# Fitting a minibinder to a macrophage migration inhibitory factor homolog

This site poses a problem of mixed chemistry: oily side chains that favor burial lie among charged ones that need water or a polar partner. The target is a macrophage migration inhibitory factor homolog from Pentapetalae, and the binder is a 77-residue minibinder.

Target sequence: MPCLYISTNINLDGVNIDPIFSQATTAVSTIIGKPEKFVMVILKGSVPISFEGNKEPAAYAEIVSMGGINSEVKRKLINTLGTILQSNLSIPRTRFFLKVFDTTVFRTKSKM

Starting binder: SEEDAILIADGFKHEFKELARLVPMTPRIIRIMLEDDVQTTREEGFTDDDIRAGLRLFNEFLRANGYEPVDEDIFFQ

Computed backbone of the complex, before any changes:
Amino acid sequence: MPCLYISTNINLDGVNIDPIFSQATTAVSTIIGKPEKFVMVILKGSVPISFEGNKEPAAYAEIVSMGGINSEVKRKLINTLGTILQSNLSIPRTRFFLKVFDTTVFRTKSKM
Amino acid sequence: SEEDAILIADGFKHEFKELARLVPMTPRIIRIMLEDDVQTTREEGFTDDDIRAGLRLFNEFLRANGYEPVDEDIFFQ
């Protein structure tokens, strides 16, 4: 099941986070190609983050998925999730990082 | 085959271990994970007989690690 875990130093108190969940769920479902019922999104605010020697707005995310991962999917995930976080939280694209964990590596029948 | 069942179970174990880093592995979370993973495994061309055997091996892993096993039959109706 696709699980997207987002950590940010943005304080989410009083922020309308519902658009983030709906936009991220739809993006993950569409890009990975799995029904939304299998998608989990976790958003954690007020996480201390330092990058380039400063604490300006940033986010670190991980996504775990079995299947639906390739280089194009990774690029689409980074771009689309980066836009969602920039639009909703004013996090610059250059301060958003995504780690993708593809769990199908042990299941591939095709070998060259 | 037994080899395919082992590959299937190893995929479930790997997914479980990665998710366990992020979320509590409650019985509900494990069932949702497996619902998706069984469907993905079918799409990869594995047979239902091998998937069921893989689920038995995954249930052994769950029990060995202090988790409740899942009812295998819920994935084949």

Nothing here is measured in a laboratory; all structures and binding effects are computational predictions. The binder meets the target mainly through its first two helices and the loop after the second. Each mutant is built on, and compared with, the best design so far, called the reference.

## L7E

With L7E, would the binder hold the target more firmly?

Prediction: Yes, more firmly. In helix 1, Leu7 only grazes the target's Phe106 and Arg107, whereas Glu7 rests against Val105 and Phe106. An acid may suit this positively charged loop, although no salt bridge appears and the binder's Ile8 and Thr41 lose hydrogen bonds to Arg107. This mutant becomes the reference.

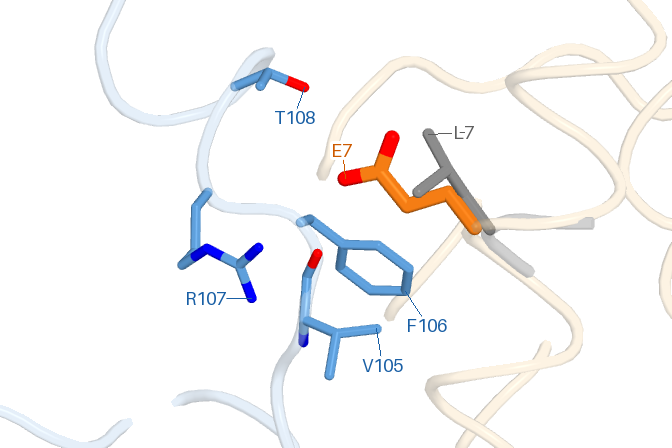
L7E beside the target's Val105, Phe106 and Arg107, with the old side chain gray, the new one orange and target residues blue. Each close-up shows one of several predicted models, with close polar atoms joined by dashes; only those that persist from model to model count as bonds in the text.

## D4E and T41Y

Are D4E and T41Y together positive, negative or null for affinity?

Prediction: Positive, most likely. In helix 1, Asp4 has no lasting contact in the reference, and Glu4 just brushes the target's Arg107. In helix 2, Thr41 skims the target's Phe106, while the larger Tyr41 reaches Met66. A ring against methionine is plausibly favorable, but neither edit can be credited alone. Both are kept.

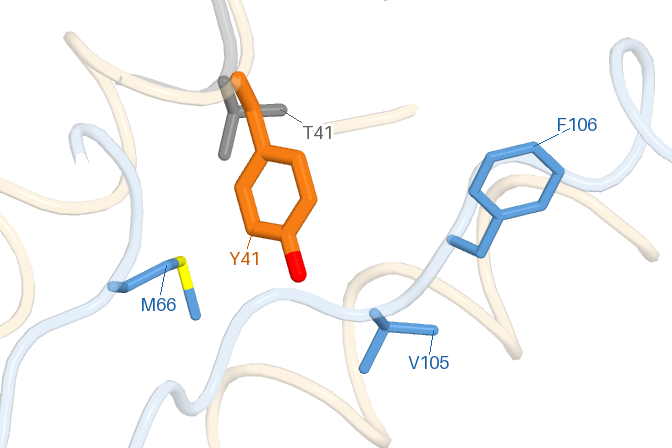
T41Y with the target's Met66, Val105 and Phe106.

## H14L, E15H and E44A

Is binding gained or reduced with H14L, E15H and E44A?

Prediction: Gained. In helix 1, Leu14 keeps the contact with the target's Thr103 and adds Val105. His15 gives up glutamate's hydrogen bond to the target's Met1 backbone, instead lying against Met1 while retaining Met66 and Thr103.

In helix 2, Glu44 has no stable partner, but Ala44 nestles against the target's Phe106 and forms a backbone-to-backbone hydrogen bond with Lys109. Better nonpolar fit may explain the shared gain. All three edits enter the reference.

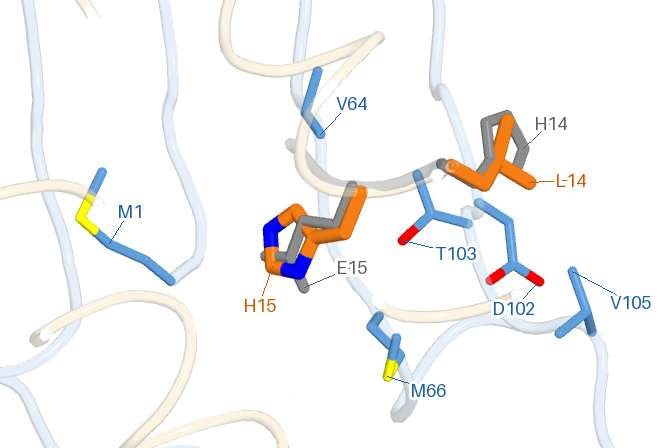
E15H and H14L with the target's Met1, Met66, Thr103 and Val105.

## E18L

How would you characterise the binding outcome of E18L?

Prediction: Impaired binding. Glu18, in helix 1, lies across the target's Val64, Phe101 and Thr103. Leucine looks suited to that surface, yet it misses Thr103, and the binder's Arg21 loses contact with Phe101. Glutamate may help position that arginine, one helical turn away. The reference stays.

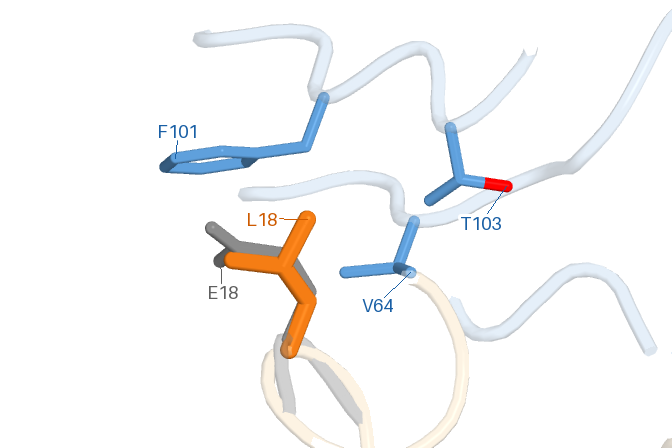
E18L with the target's Val64, Phe101 and Thr103.

## E18L and T47S

Should you expect E18L with T47S to leave binding intact, or change it?

Prediction: Change it, for the worse. Loop position 47 makes no steady contact as threonine or serine. Leu18 again misses the target's Thr103, and the binder's Arg21 again leaves Phe101, so E18L is the likely cause. Neither edit is kept.

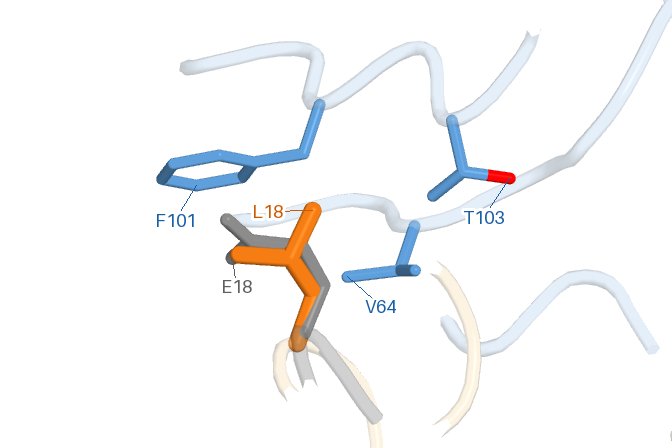
E18L against the target's Val64, Phe101 and Thr103.

## R21Q

Would R21Q give the binder a firmer grip?

Prediction: No, a far weaker one. Arg21, in helix 1, forms a salt bridge with the target's Glu62 and leans on Phe101. Shorter, neutral glutamine does neither, suggesting that both reach and positive charge matter here. Arg21 stays.

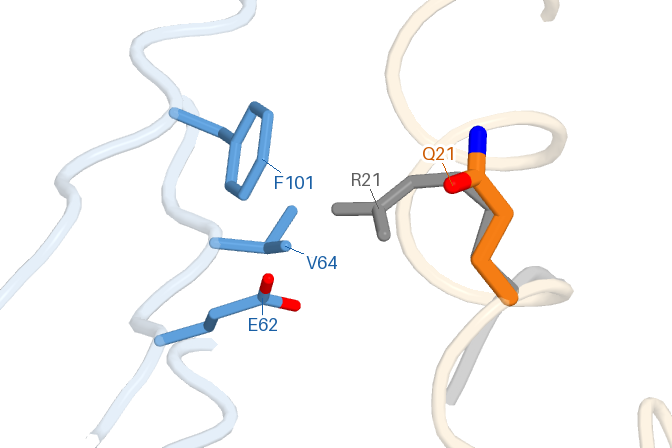
R21Q with the target's Glu62, Val64 and Phe101.

## G45Q

Rate G45Q as positive, negative or null for affinity: which is it?

Prediction: Null, most likely. Gly45, in the loop after helix 2, hardly meets the target's Lys109, while Gln45 settles against it. Touching a flexible lysine may be worth little. The reference is unchanged.

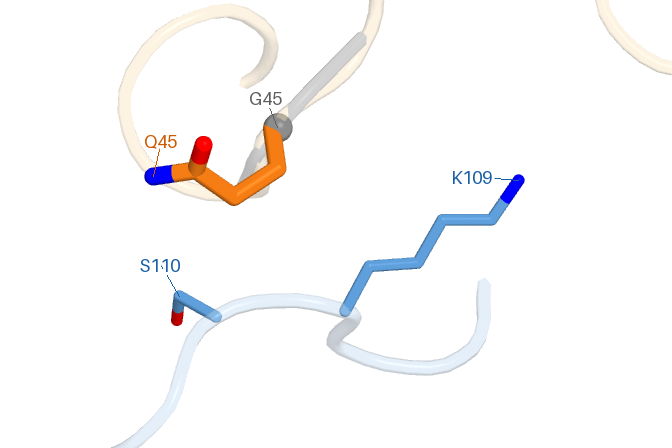
G45Q with the target's Lys109 and Ser110.

## D37F, Y41M and A44S

Do D37F, Y41M and A44S together gain or reduce binding?

Prediction: They reduce it. All three helix 2 positions keep their target partners: Met66 for position 37, Met66 and Phe106 for 41, and Phe106 and Lys109 for 44. Elsewhere, the binder's His15 trades Met1 for other contacts, Leu14 loses Val105 and Thr40 loses Phe106. These shifts single out no culprit, and all three edits are dropped.

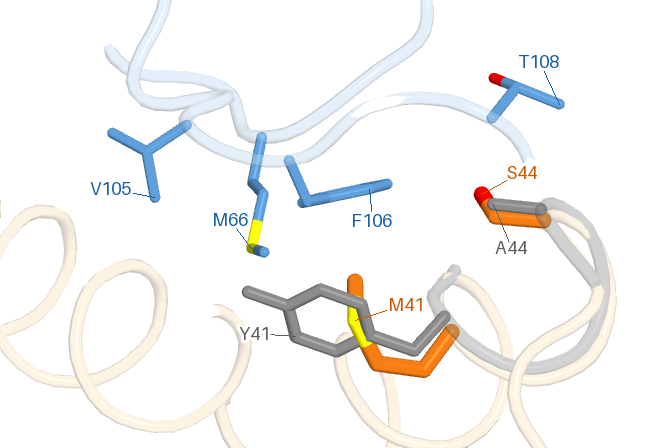
A44S and Y41M with the target's Met66, Val105, Phe106 and Thr108.

## E18L, A20E and I74L

What is the binding outcome of E18L, A20E and I74L?

Prediction: Impaired binding. Position 20 in helix 1 and loop position 74 have no steady target contact before or after. Leu18 repeats its loss of the target's Thr103, and the binder's Arg21 comes off Phe101, again implicating E18L. The reference holds.

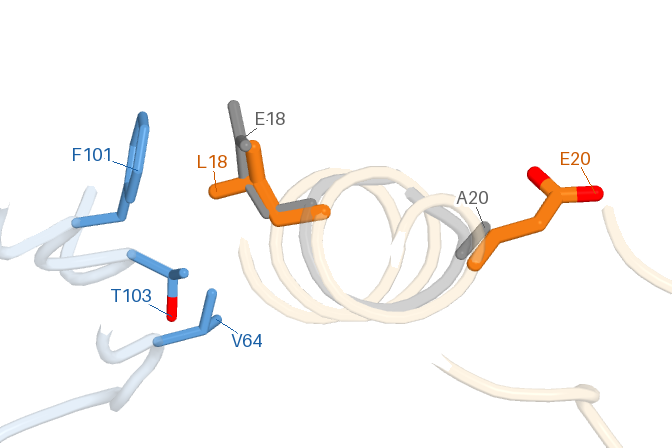
E18L and A20E with the target's Val64, Phe101 and Thr103.

## F12L and E18L

Will F12L with E18L leave binding intact, or change it?

Prediction: Change it, for the worse. Position 12, in helix 1, only skims the target's Met66 with either side chain. The losses seen with Leu18 recur, and the binder's His15 also leaves Met1. The mutant is set aside.

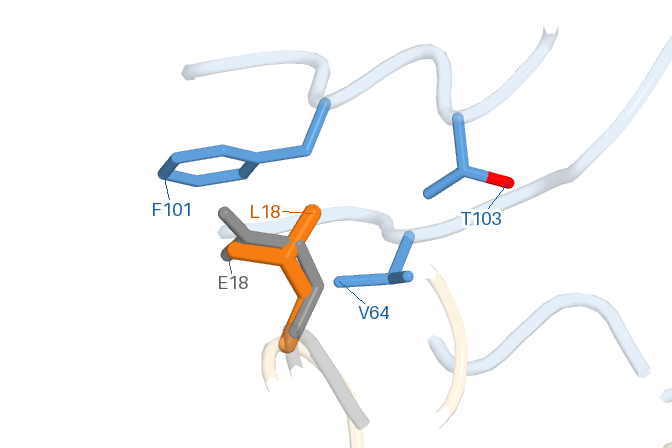
E18L beside the target's Val64, Phe101 and Thr103.

## E18D and D36R

Given E18D and D36R, would the binder hold on more firmly?

Prediction: No, far less firmly. No reliable bound arrangement emerges, so the new contacts are unknown. In the reference, Asp36 of helix 2 hydrogen-bonds to the target's Met1 backbone, touches Phe38 and forms a salt bridge with Lys34. Arginine could repel that lysine, while Asp18 shortens glutamate's reach. Either edit could be responsible, and neither is kept.

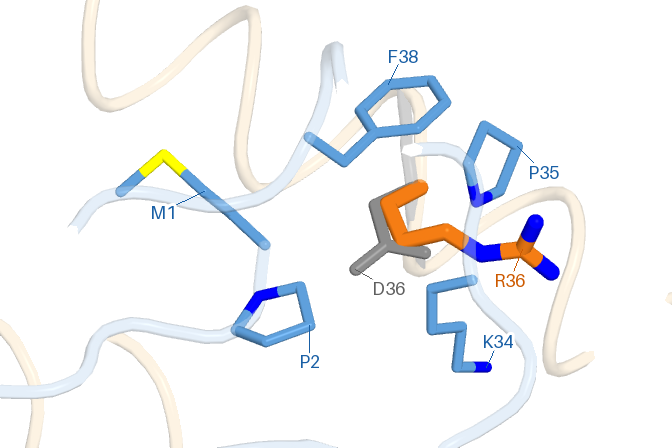
D36R with the target's Met1, Lys34 and Phe38.

## E18L and A44K

Is E18L with A44K positive, negative or null for affinity?

Prediction: Negative, most likely. Leu18 again lacks the target's Thr103. Lys44 loses alanine's contact with Phe106 and its backbone bond to Lys109, merely grazing a nearby threonine. A long, positive side chain may fit this loop poorly, but E18L alone could explain the decline. The reference stays.

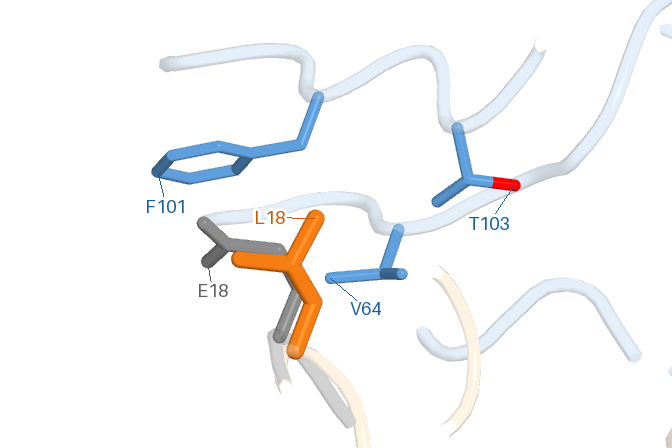
E18L with the target's Val64, Phe101 and Thr103.

## Y41H

Is binding gained or reduced with Y41H?

Prediction: Gained. His41, in helix 2, touches the target's Met66 and Phe106 just as tyrosine does. The smaller ring may fit more comfortably, though the contacts themselves do not explain the gain. This mutant becomes the reference.

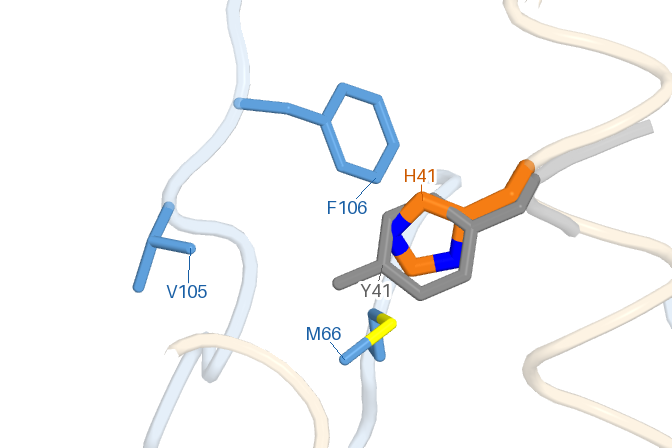
Y41H with the target's Met66, Val105 and Phe106.

## F46R

How would you characterise binding after F46R?

Prediction: Severely impaired. Phe46, in the loop after helix 2, rests on the target's Phe106 and Lys109. Arg46 holds neither, and the binder's Thr40 and His41 also lose Phe106, despite new contacts from helix 1. The ring seems to support a whole cluster. Phe46 is retained.

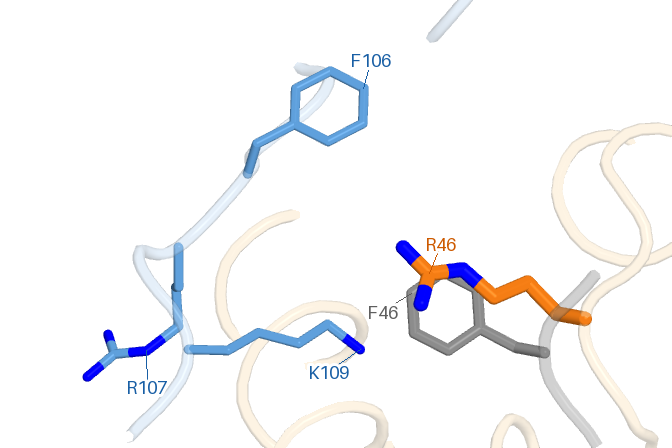
F46R with the target's Phe106, Arg107 and Lys109.

## E18L with His41 in place

Should you expect E18L to leave binding intact in this reference, or change it?

Prediction: Change it, for the worse. Leu18 keeps the target's Val64 and Phe101 but loses Thr103, and the binder's Arg21 slips off Phe101 as before. Glu18 stays.

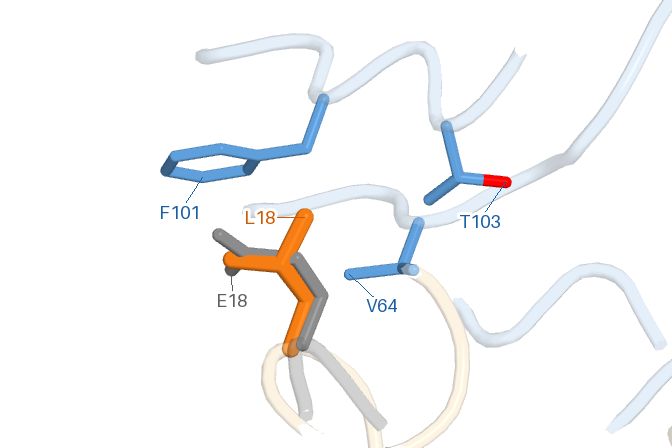
E18L near the target's Val64, Phe101 and Thr103.

## A53E

Would the binder hold more firmly with A53E?

Prediction: No, about as firmly as before. Position 53, in helix 3, has no steady target contact with either residue, so the added charge probably has little to act on. The edit is not carried forward.

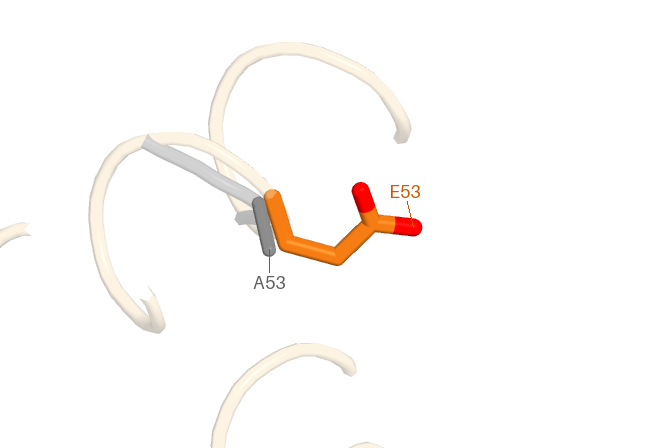
A53E, with no target residue close enough to be drawn.

## E18Y

Would you rate E18Y positive, negative or null for affinity?

Prediction: Negative, most likely. Tyr18 touches the target's Val64, Phe101 and Thr103, just as glutamate does, so lost contacts cannot explain this result. Leucine and tyrosine both remove a negative charge beside the binder's Arg21, which may be their common cost. The reference is unchanged.

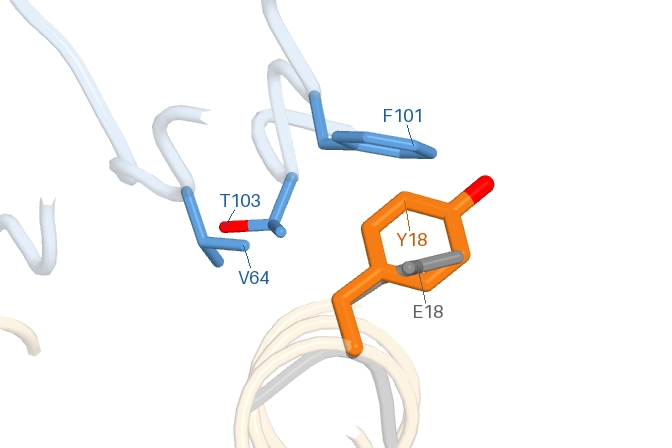
E18Y with the target's Val64, Phe101 and Thr103.

## L22Y

Does L22Y gain or reduce binding?

Prediction: It reduces binding greatly. Leu22, in helix 1, sits against the target's Cys3, Tyr5 and Val64. Tyr22 gains a hydrogen bond to Glu62 but leaves Cys3, and the binder's Arg21 loses Phe101. The larger ring probably crowds a spot that leucine fits. Leu22 stays.

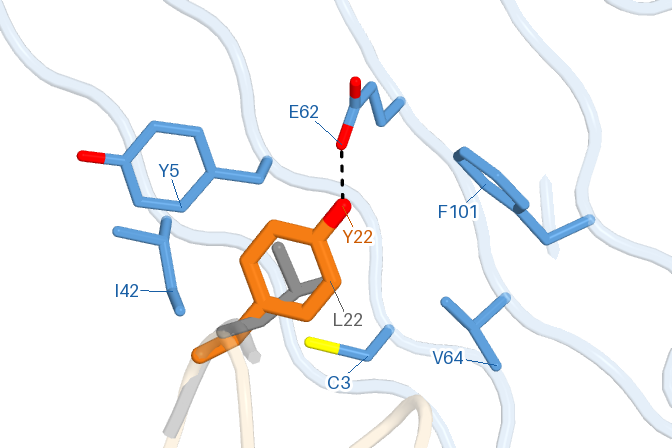
L22Y with the target's Cys3, Tyr5, Glu62, Val64 and Phe101.

## F46E

What binding outcome follows from F46E?

Prediction: Severely impaired binding. Glu46 loses the target's Phe106 and Lys109, although its charge might seem to suit lysine. The binder's Glu4 and Glu35 also lose salt bridges to Lys109 and Lys37. Since both charges fare badly here, the missing nonpolar ring is the likeliest cause. The edit is dropped.

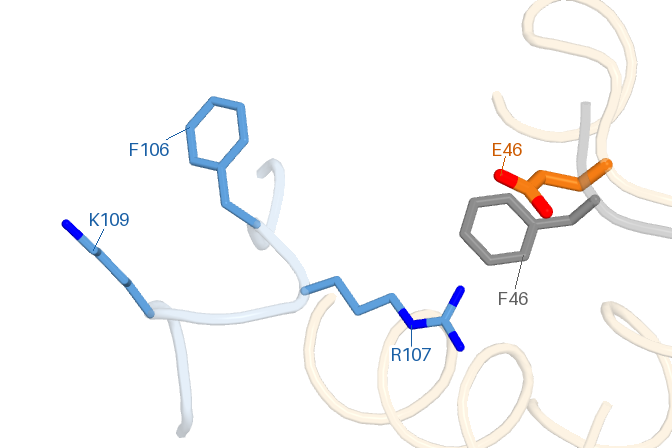
F46E with the target's Phe106, Arg107 and Lys109.

## The resulting design

The best design carries D4E, L7E, H14L, E15H, T41H and E44A. It is predicted to bind far better than the starting binder, with a confidently modelled interface.

Final binder: SEEEAIEIADGFKLHFKELARLVPMTPRIIRIMLEDDVQTHREAGFTDDDIRAGLRLFNEFLRANGYEPVDEDIFFQ

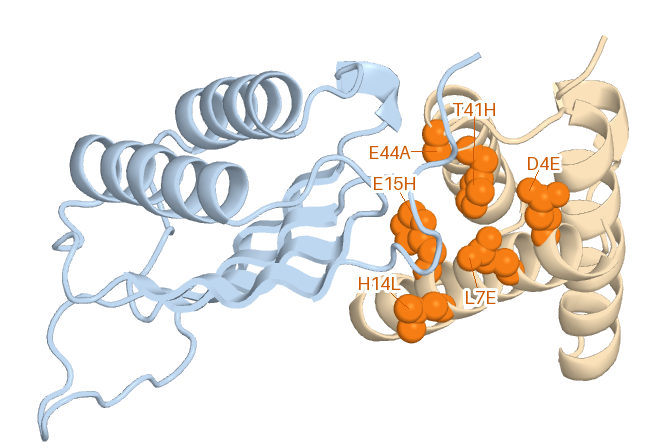
The whole final complex, with the target pale blue, the binder pale orange and side chains that differ from the start as orange spheres.

## What this target wants

On helix 1, the predictions favor long, positive Arg21 against the target's Glu62 and Phe101, acidic Glu18 beside it, and compact, nonpolar Leu22 over Cys3, Tyr5 and Val64. Around the target's Phe106, they favor aromatic Phe46, histidine over tyrosine at 41, and Glu7 over leucine.

Leu14, His15 and small Ala44 are favored as a group. The modelled interface also uses the binder's Leu19, Ile29 and Ile32 to cover the target's Met1, and Glu4, Glu35 and Asp36 to pair with target lysines, though their separate contributions are unknown.

The predictions argue against leucine or tyrosine at 18, glutamine at 21, tyrosine at 22, either charge at 46, and the pairing of E18D with D36R. They favor preserving charged partnerships and close nonpolar fit over simply adding bulk or contacts.